# Nanobody designs against a bacterial YCII-related domain-containing protein

Target sequence: MFVLILKYVASIEKIDELIPAHRQFLDKYYLRNKFICSGAQVPRTGGIILCNANDKEEVKQIIAEDPFYIFKVAKYDILEFIPSKYAPDFESFI

Starting nanobody, numbered sequentially along the chain: QVQLVESGGGLVQAGGSLRLSCAASGSTFNIDYMGWYRQAPGKERELVAAILSDTGRTYYADSVKGRFTISRDNAKNTVYLQMNSLKPEDTAVYYCAANVEDEKSNYWGQGTQVTVSS

All structures and outcomes here are computed predictions, untested by experiment.

## CDR2 and CDR1 at target Phe71

Mutant p.Leu52Phe, binder against the target: a predicted improvement on the starting design. In CDR2, Leu52 rests against target Phe71, while Phe52 also reaches target Ile70. The larger ring probably covers more of this hydrophobic helical surface, outweighing the loss of binder Asp54's salt bridge to target Lys72. This mutant becomes the incumbent, the best design so far.

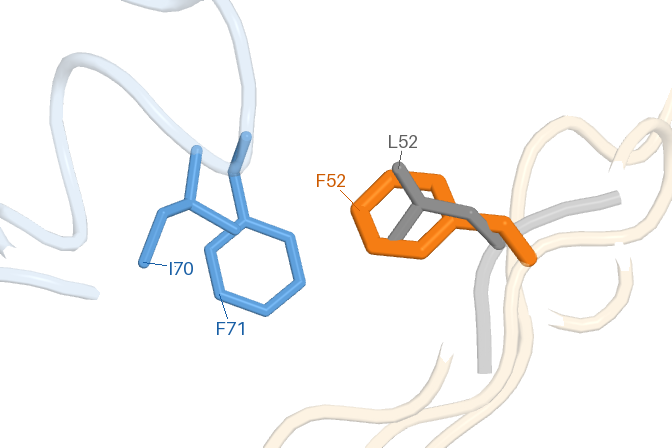
p.Leu52Phe beside target Ile70 and Phe71, with the old side chain gray, the new one orange and target residues blue. In every panel, a dashed line is a polar contact in that particular model; the discussion ignores those that don't recur across predictions.

With p.Tyr33Glu, predicted binding deteriorates sharply relative to the incumbent. This CDR1 residue keeps touching target Phe71 and gains a salt bridge to target Lys14. However, the backbones of binder Val100 and Glu103 lose their hydrogen bonds to that lysine, and binder Glu46 loses its bond to target Gln24. The carboxylate may draw Lys14 away from CDR3 while making a poor partner for Phe71.

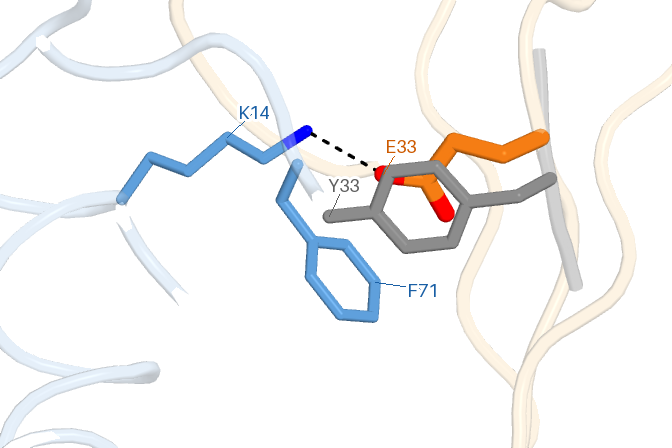
p.Tyr33Glu with target Lys14 and Phe71.

## CDR3 along target Ser11 to Leu18

Under p.Tyr33Phe/p.Glu101Leu/p.Ser105Tyr, predicted binding stays about where it is. Phe33 preserves the contact with target Phe71, suggesting that the hydroxyl is dispensable. In CDR3, Leu101 gives up a faint contact with target Lys14, and Tyr105 lies against target Glu13, which serine only grazes. The incumbent stays.

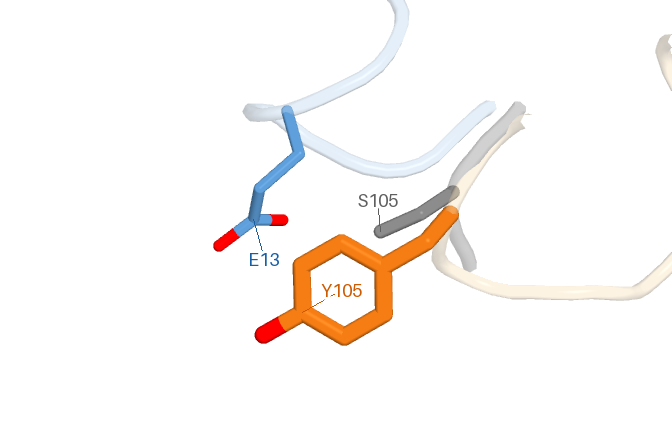
p.Ser105Tyr next to target Glu13.

Mutant p.Lys104Glu/p.Asn106Arg is a predicted improvement and replaces the incumbent. Position 104 keeps its backbone hydrogen bond to target Ser11 but surrenders its packing and salt bridge with target Glu13. Where Asn106 only brushes the target's Lys14 and Glu17, Arg106 hydrogen-bonds to the Lys14 backbone, lies along Lys14 and Leu18, and forms a salt bridge with Glu17. Arginine's reach and charge offer a plausible explanation, though neither edit is tried alone.

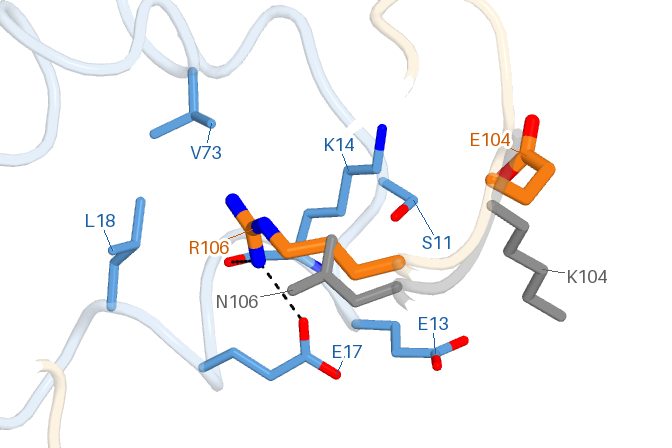
p.Lys104Glu/p.Asn106Arg among target Ser11, Glu13, Lys14, Glu17 and Leu18.

## CDR2 and the neighboring loops

For p.Arg57Met, predicted binding falls far below the incumbent's. Arg57 in CDR2 has only a glancing contact with target Ile70, and methionine makes no lasting contact. Binder Glu46 also loses its hydrogen bond to target Gln24. These small changes do not explain so large a drop.

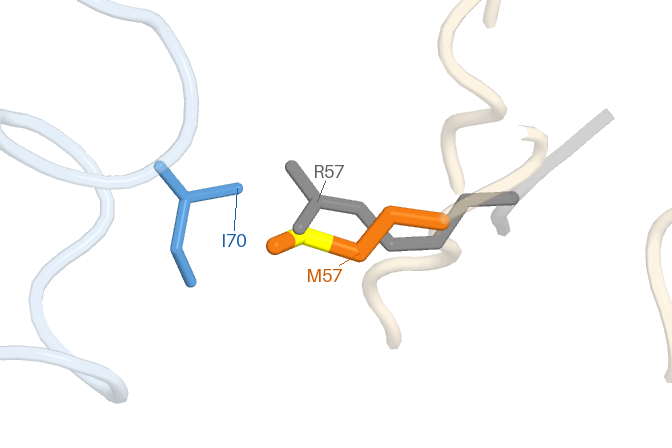
p.Arg57Met near target Ile70.

With p.Tyr33Arg/p.Phe52Gly/p.Tyr59Arg, binding is predicted to drop steeply, and no reliable binding arrangement emerges. In the incumbent, all three rings touch target Phe71, Phe52 also meets target Ile70, and CDR2's Tyr59 spans target Pro67 and Ile70 as well. Replacing them with charged side chains and a glycine probably dismantles the hydrophobic contact.

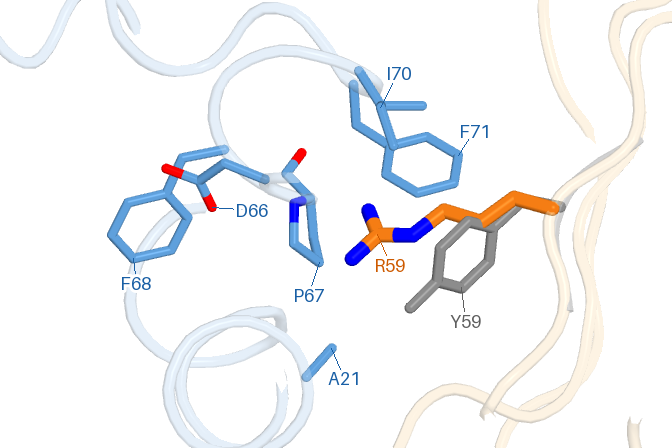
p.Tyr59Arg laid onto the earlier design's pose, near target Pro67, Ile70 and Phe71.

Mutant p.Ala50Leu/p.Ser105Glu is a large predicted regression, with its position on the target left uncertain. In the incumbent, CDR2's Ala50 sits against target Phe71 and Ser105 hydrogen-bonds to target Glu13. Leucine may crowd a space suited to a methyl group, and glutamate may repel Glu13. Either could be responsible.

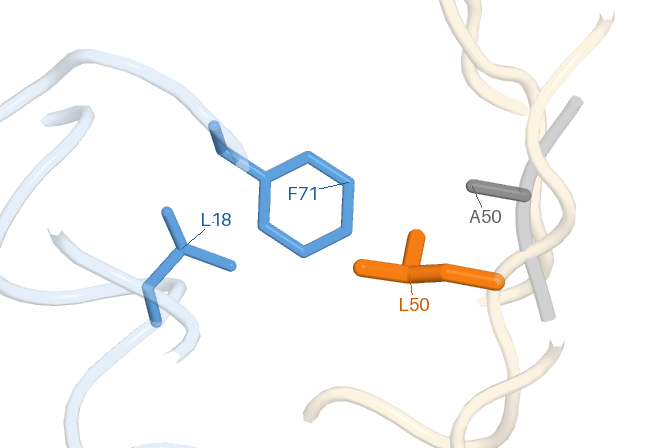
p.Ala50Leu with target Leu18 and Phe71.

For p.Tyr59Arg/p.Asn99Pro/p.Val100Pro, predicted binding deteriorates severely, and the complex cannot be modelled with confidence. Besides removing the Tyr59 ring, the edits alter CDR3 where Asn99 and the Val100 backbone hydrogen-bond to target Lys14. Consecutive prolines restrict a backbone and could reshape this loop, but their effect cannot be separated from that of Arg59.

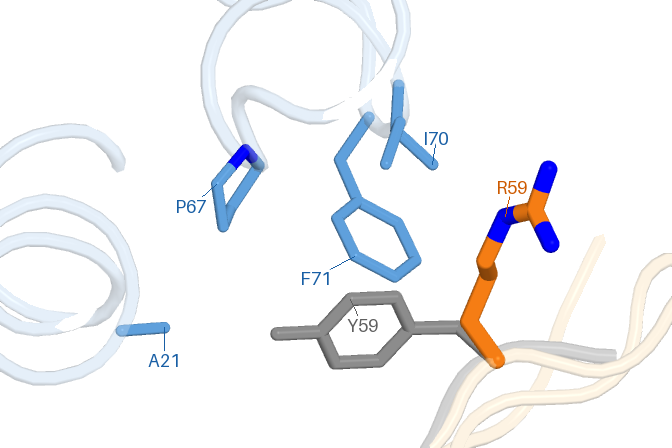
p.Tyr59Arg laid onto the earlier design's pose, beside target Ala21, Pro67, Ile70 and Phe71.

Under p.Phe52Met/p.Arg106Asp, expected binding goes far down, leaving no dependable pose. Methionine replaces the ring that covers target Ile70 and Phe71. Aspartate lacks Arg106's reach along target Lys14 and Leu18, and would put a negative charge near target Glu17. Both regions may suffer.

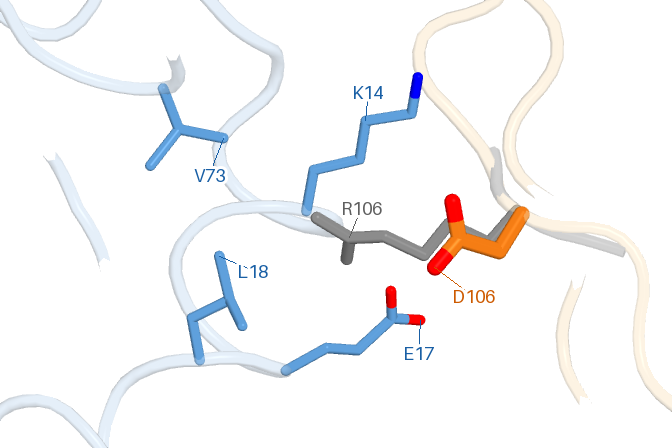
p.Arg106Asp laid onto the earlier design's pose, near target Lys14, Glu17 and Leu18.

Mutant p.Phe52Leu/p.Asp54Glu/p.Arg106Asn is a major predicted step back from the incumbent. Leu52 touches target Phe71 but misses Ile70, Asn106 merely skims target Lys14 and Glu17, and binder Asn99 loses its bond to Lys14. In CDR2, Glu54 makes slight contact with target Lys72, where Asp54 has no steady partner.

There are gains: binder Arg45 forms a salt bridge with target Glu17, and binder Arg57 meets target Ile70 and hydrogen-bonds to the backbone of target Ala64. These apparently cannot make up for reverting positions 52 and 106, although Glu54 may share the blame.

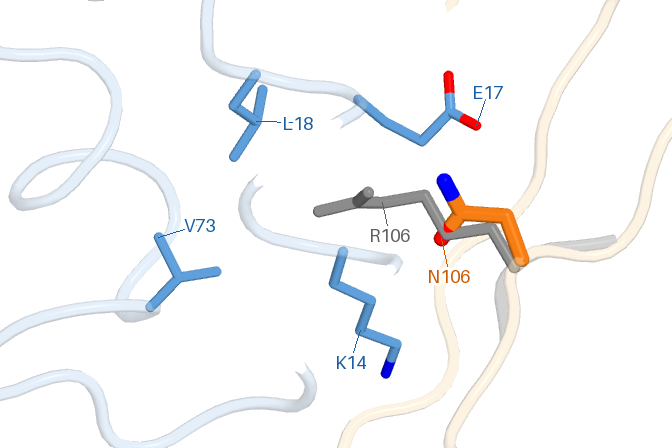
p.Arg106Asn beside target Lys14, Glu17 and Leu18.

With p.Tyr59Gln, predicted binding deteriorates greatly, and the binder has no well-defined placement. This single edit isolates the importance of position 59. A flexible, polar amide probably cannot replace the flat ring lying over target Pro67, Ile70 and Phe71.

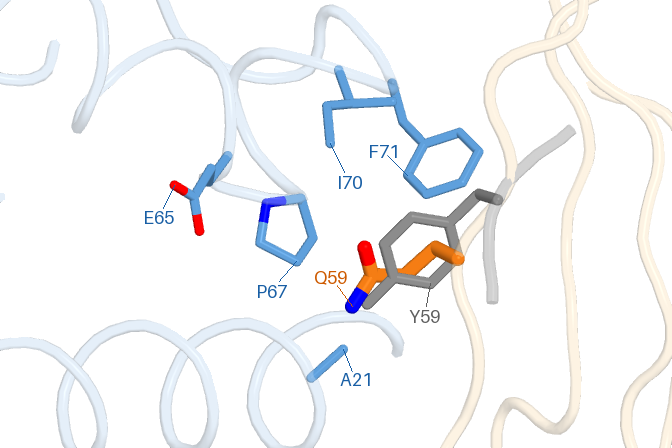
p.Tyr59Gln near target Pro67, Ile70 and Phe71.

## The target's Lys14 and the Pro67 to Phe71 patch

Under p.Asn99Tyr, predicted binding goes down steeply, and no trustworthy complex results. Asn99 offers target Lys14 a hydrogen bond from a compact side chain. Tyrosine may be too bulky to preserve that geometry.

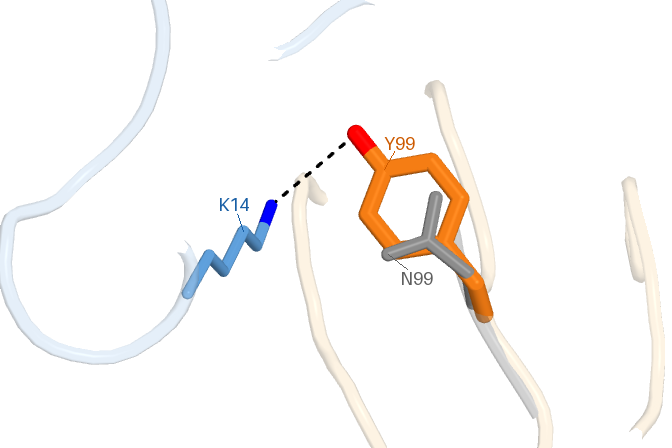
p.Asn99Tyr beside target Lys14.

Mutant p.Phe52Gly/p.Tyr59Arg is another large predicted regression without a credible pose. It removes the CDR2 rings covering target Pro67, Ile70 and Phe71. Binder Tyr33 is intact this time, so its ring alone appears unable to hold that patch.

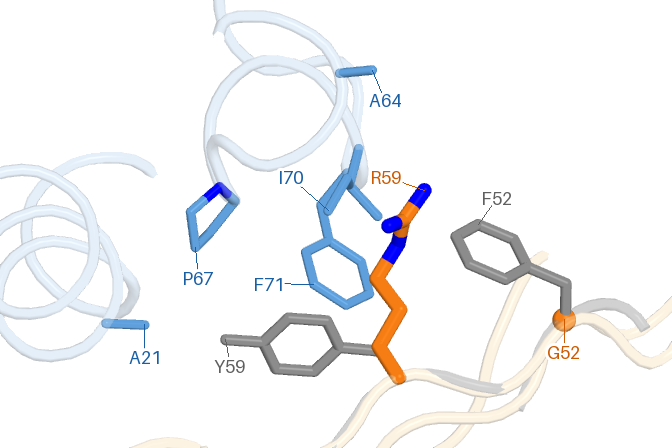
p.Phe52Gly/p.Tyr59Arg laid onto the earlier design's pose, near target Pro67, Ile70 and Phe71.

For p.Asn99Glu, predicted binding is far weaker than the incumbent's, and the pose is unresolved. Glutamate might seem a natural partner for target Lys14, but it is longer than asparagine and cannot donate a side-chain hydrogen bond. Together with the tyrosine result, this suggests that position 99 depends on a precise fit that opposite charge cannot replace.

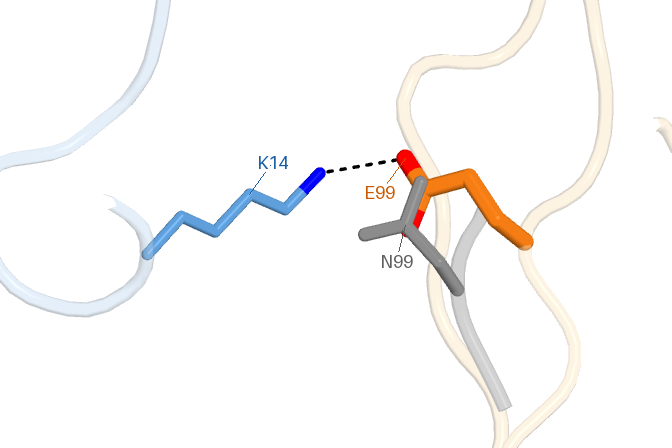
p.Asn99Glu beside target Lys14.

Under p.Tyr33Trp/p.Tyr59Trp/p.Ser105His, predicted binding goes up, making this mutant the incumbent. Trp33 stays against target Phe71, while Trp59 retains the contacts with target Pro67, Ile70 and Phe71 and extends to Ala21. His105 hydrogen-bonds to target Glu13 as serine does, and adds packing against it.

In the framework, binder Tyr37 gains a hydrogen bond to the backbone of target Glu17. Binder Glu46 loses its bond to target Gln24, which therefore seems dispensable. Broader contact from larger rings could explain the gain, but no single edit can be credited.

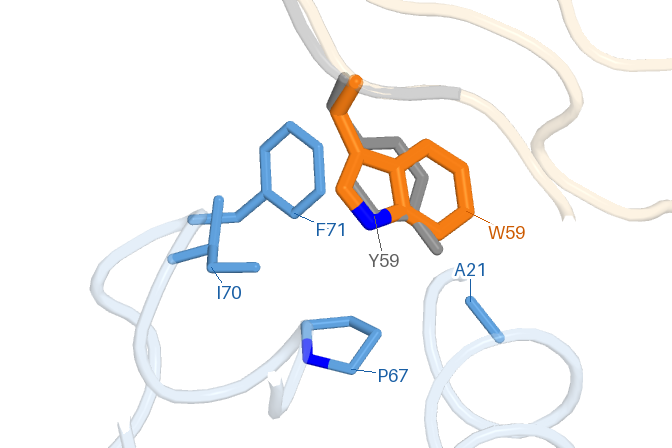
p.Tyr59Trp against target Ala21, Pro67, Ile70 and Phe71.

## Positions 103 to 105 and their surroundings

Mutant p.Glu103Gln/p.His105Glu is a large predicted regression from the incumbent. Gln103 keeps the backbone hydrogen bond to target Lys14, but Glu105 loses histidine's hold on target Glu13 and only grazes Lys14. Binder Tyr37 and Arg106 also lose their bonds to the backbones of target Glu17 and Lys14, respectively. Repulsion from Glu13 would fit both mutants carrying Glu105, though each includes another edit.

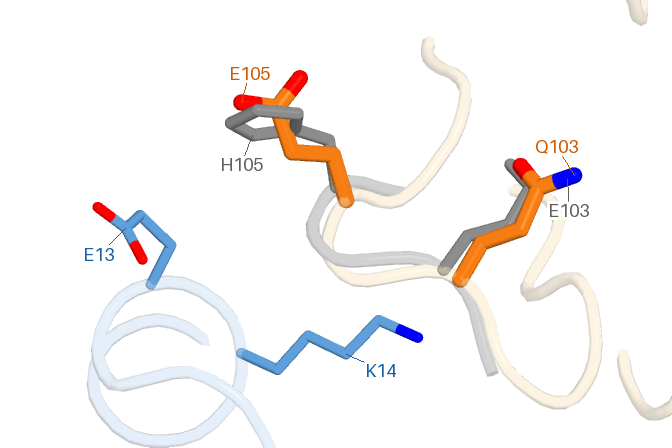
p.Glu103Gln/p.His105Glu with target Glu13 and Lys14.

With p.Thr55Ser/p.Trp59Tyr/p.Glu104Asp, predicted binding persists essentially unchanged, so the incumbent stays. Neither residue at CDR2 position 55 makes steady contact. Tyr59 gives up target Ala21 but still covers Pro67, Ile70 and Phe71, and Asp104 adds packing to the backbone bond with target Ser11. Unless the edits offset each other, either ring serves at position 59.

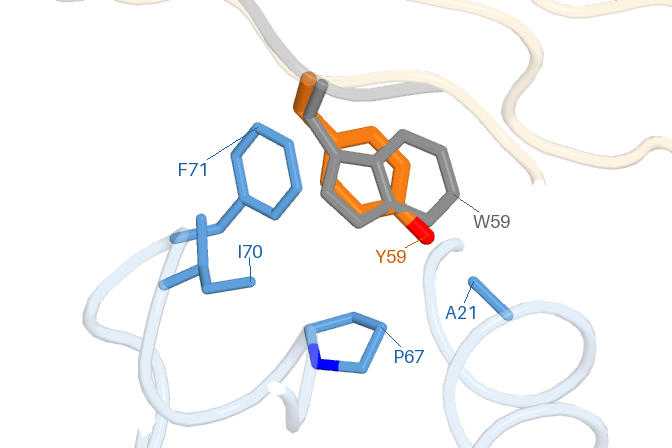
p.Trp59Tyr against target Ala21, Pro67, Ile70 and Phe71.

Under p.Asn99Gly/p.Val100Ser/p.His105Tyr, predicted binding falls heavily, and no convincing pose remains. The edits replace Asn99 and Val100, which hydrogen-bond to target Lys14, and His105, which engages target Glu13. Tyr105 is tolerated in an earlier mutant, so suspicion falls more on the missing Asn99 amide and a possibly looser loop.

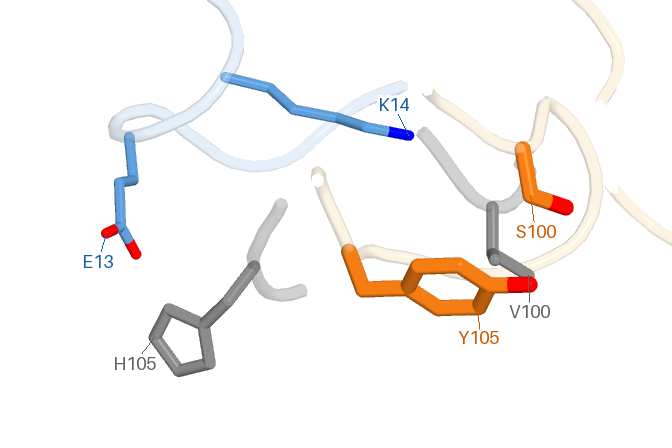
p.Val100Ser/p.His105Tyr near target Glu13 and Lys14.

## The whole interface

The best design carries p.Tyr33Trp/p.Leu52Phe/p.Tyr59Trp/p.Lys104Glu/p.Ser105His/p.Asn106Arg. It is predicted to bind far better than the starting nanobody, with a confidently modelled interface.

Final sequence: QVQLVESGGGLVQAGGSLRLSCAASGSTFNIDWMGWYRQAPGKERELVAAIFSDTGRTWYADSVKGRFTISRDNAKNTVYLQMNSLKPEDTAVYYCAANVEDEEHRYWGQGTQVTVSS

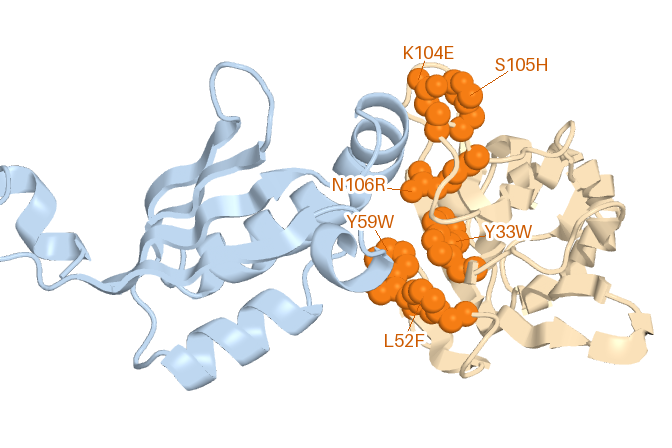
The final complex, with the target pale blue, the binder pale orange and side chains that differ from the start shown as orange spheres.

The predictions favor aromatic cover for the target's Pro67, Ile70 and Phe71. That means a ring at binder position 33, phenylalanine at 52, and tyrosine or tryptophan at 59. Binder Leu47 and Ala50 complete the contact with Phe71, and position 50 is probably best kept small.

Along the target's Ser11 to Glu17, they favor a precisely shaped CDR3. Binder Asn99 and the backbones of 100 and 103 hold target Lys14, while the backbone of 104 meets target Ser11. An uncharged residue at 105, histidine in the best design, faces target Glu13, and the long, positive Arg106 bridges target Lys14 and Glu17.

The binder's framework also contributes, through Tyr37 and Trp108 on target Glu17 and through Glu44 on target Pro20 and Arg23, though none of these positions is varied.

The predictions argue against trading the rings for charged, polar or tiny residues, replacing Asn99, or swapping Arg57 for methionine. Acids at 105 and 106 also look unfavorable, on evidence from combined edits only. A new salt bridge is not in itself a predicted gain on this target, particularly if it costs aromatic packing or the CDR3 hydrogen bonds to target Lys14.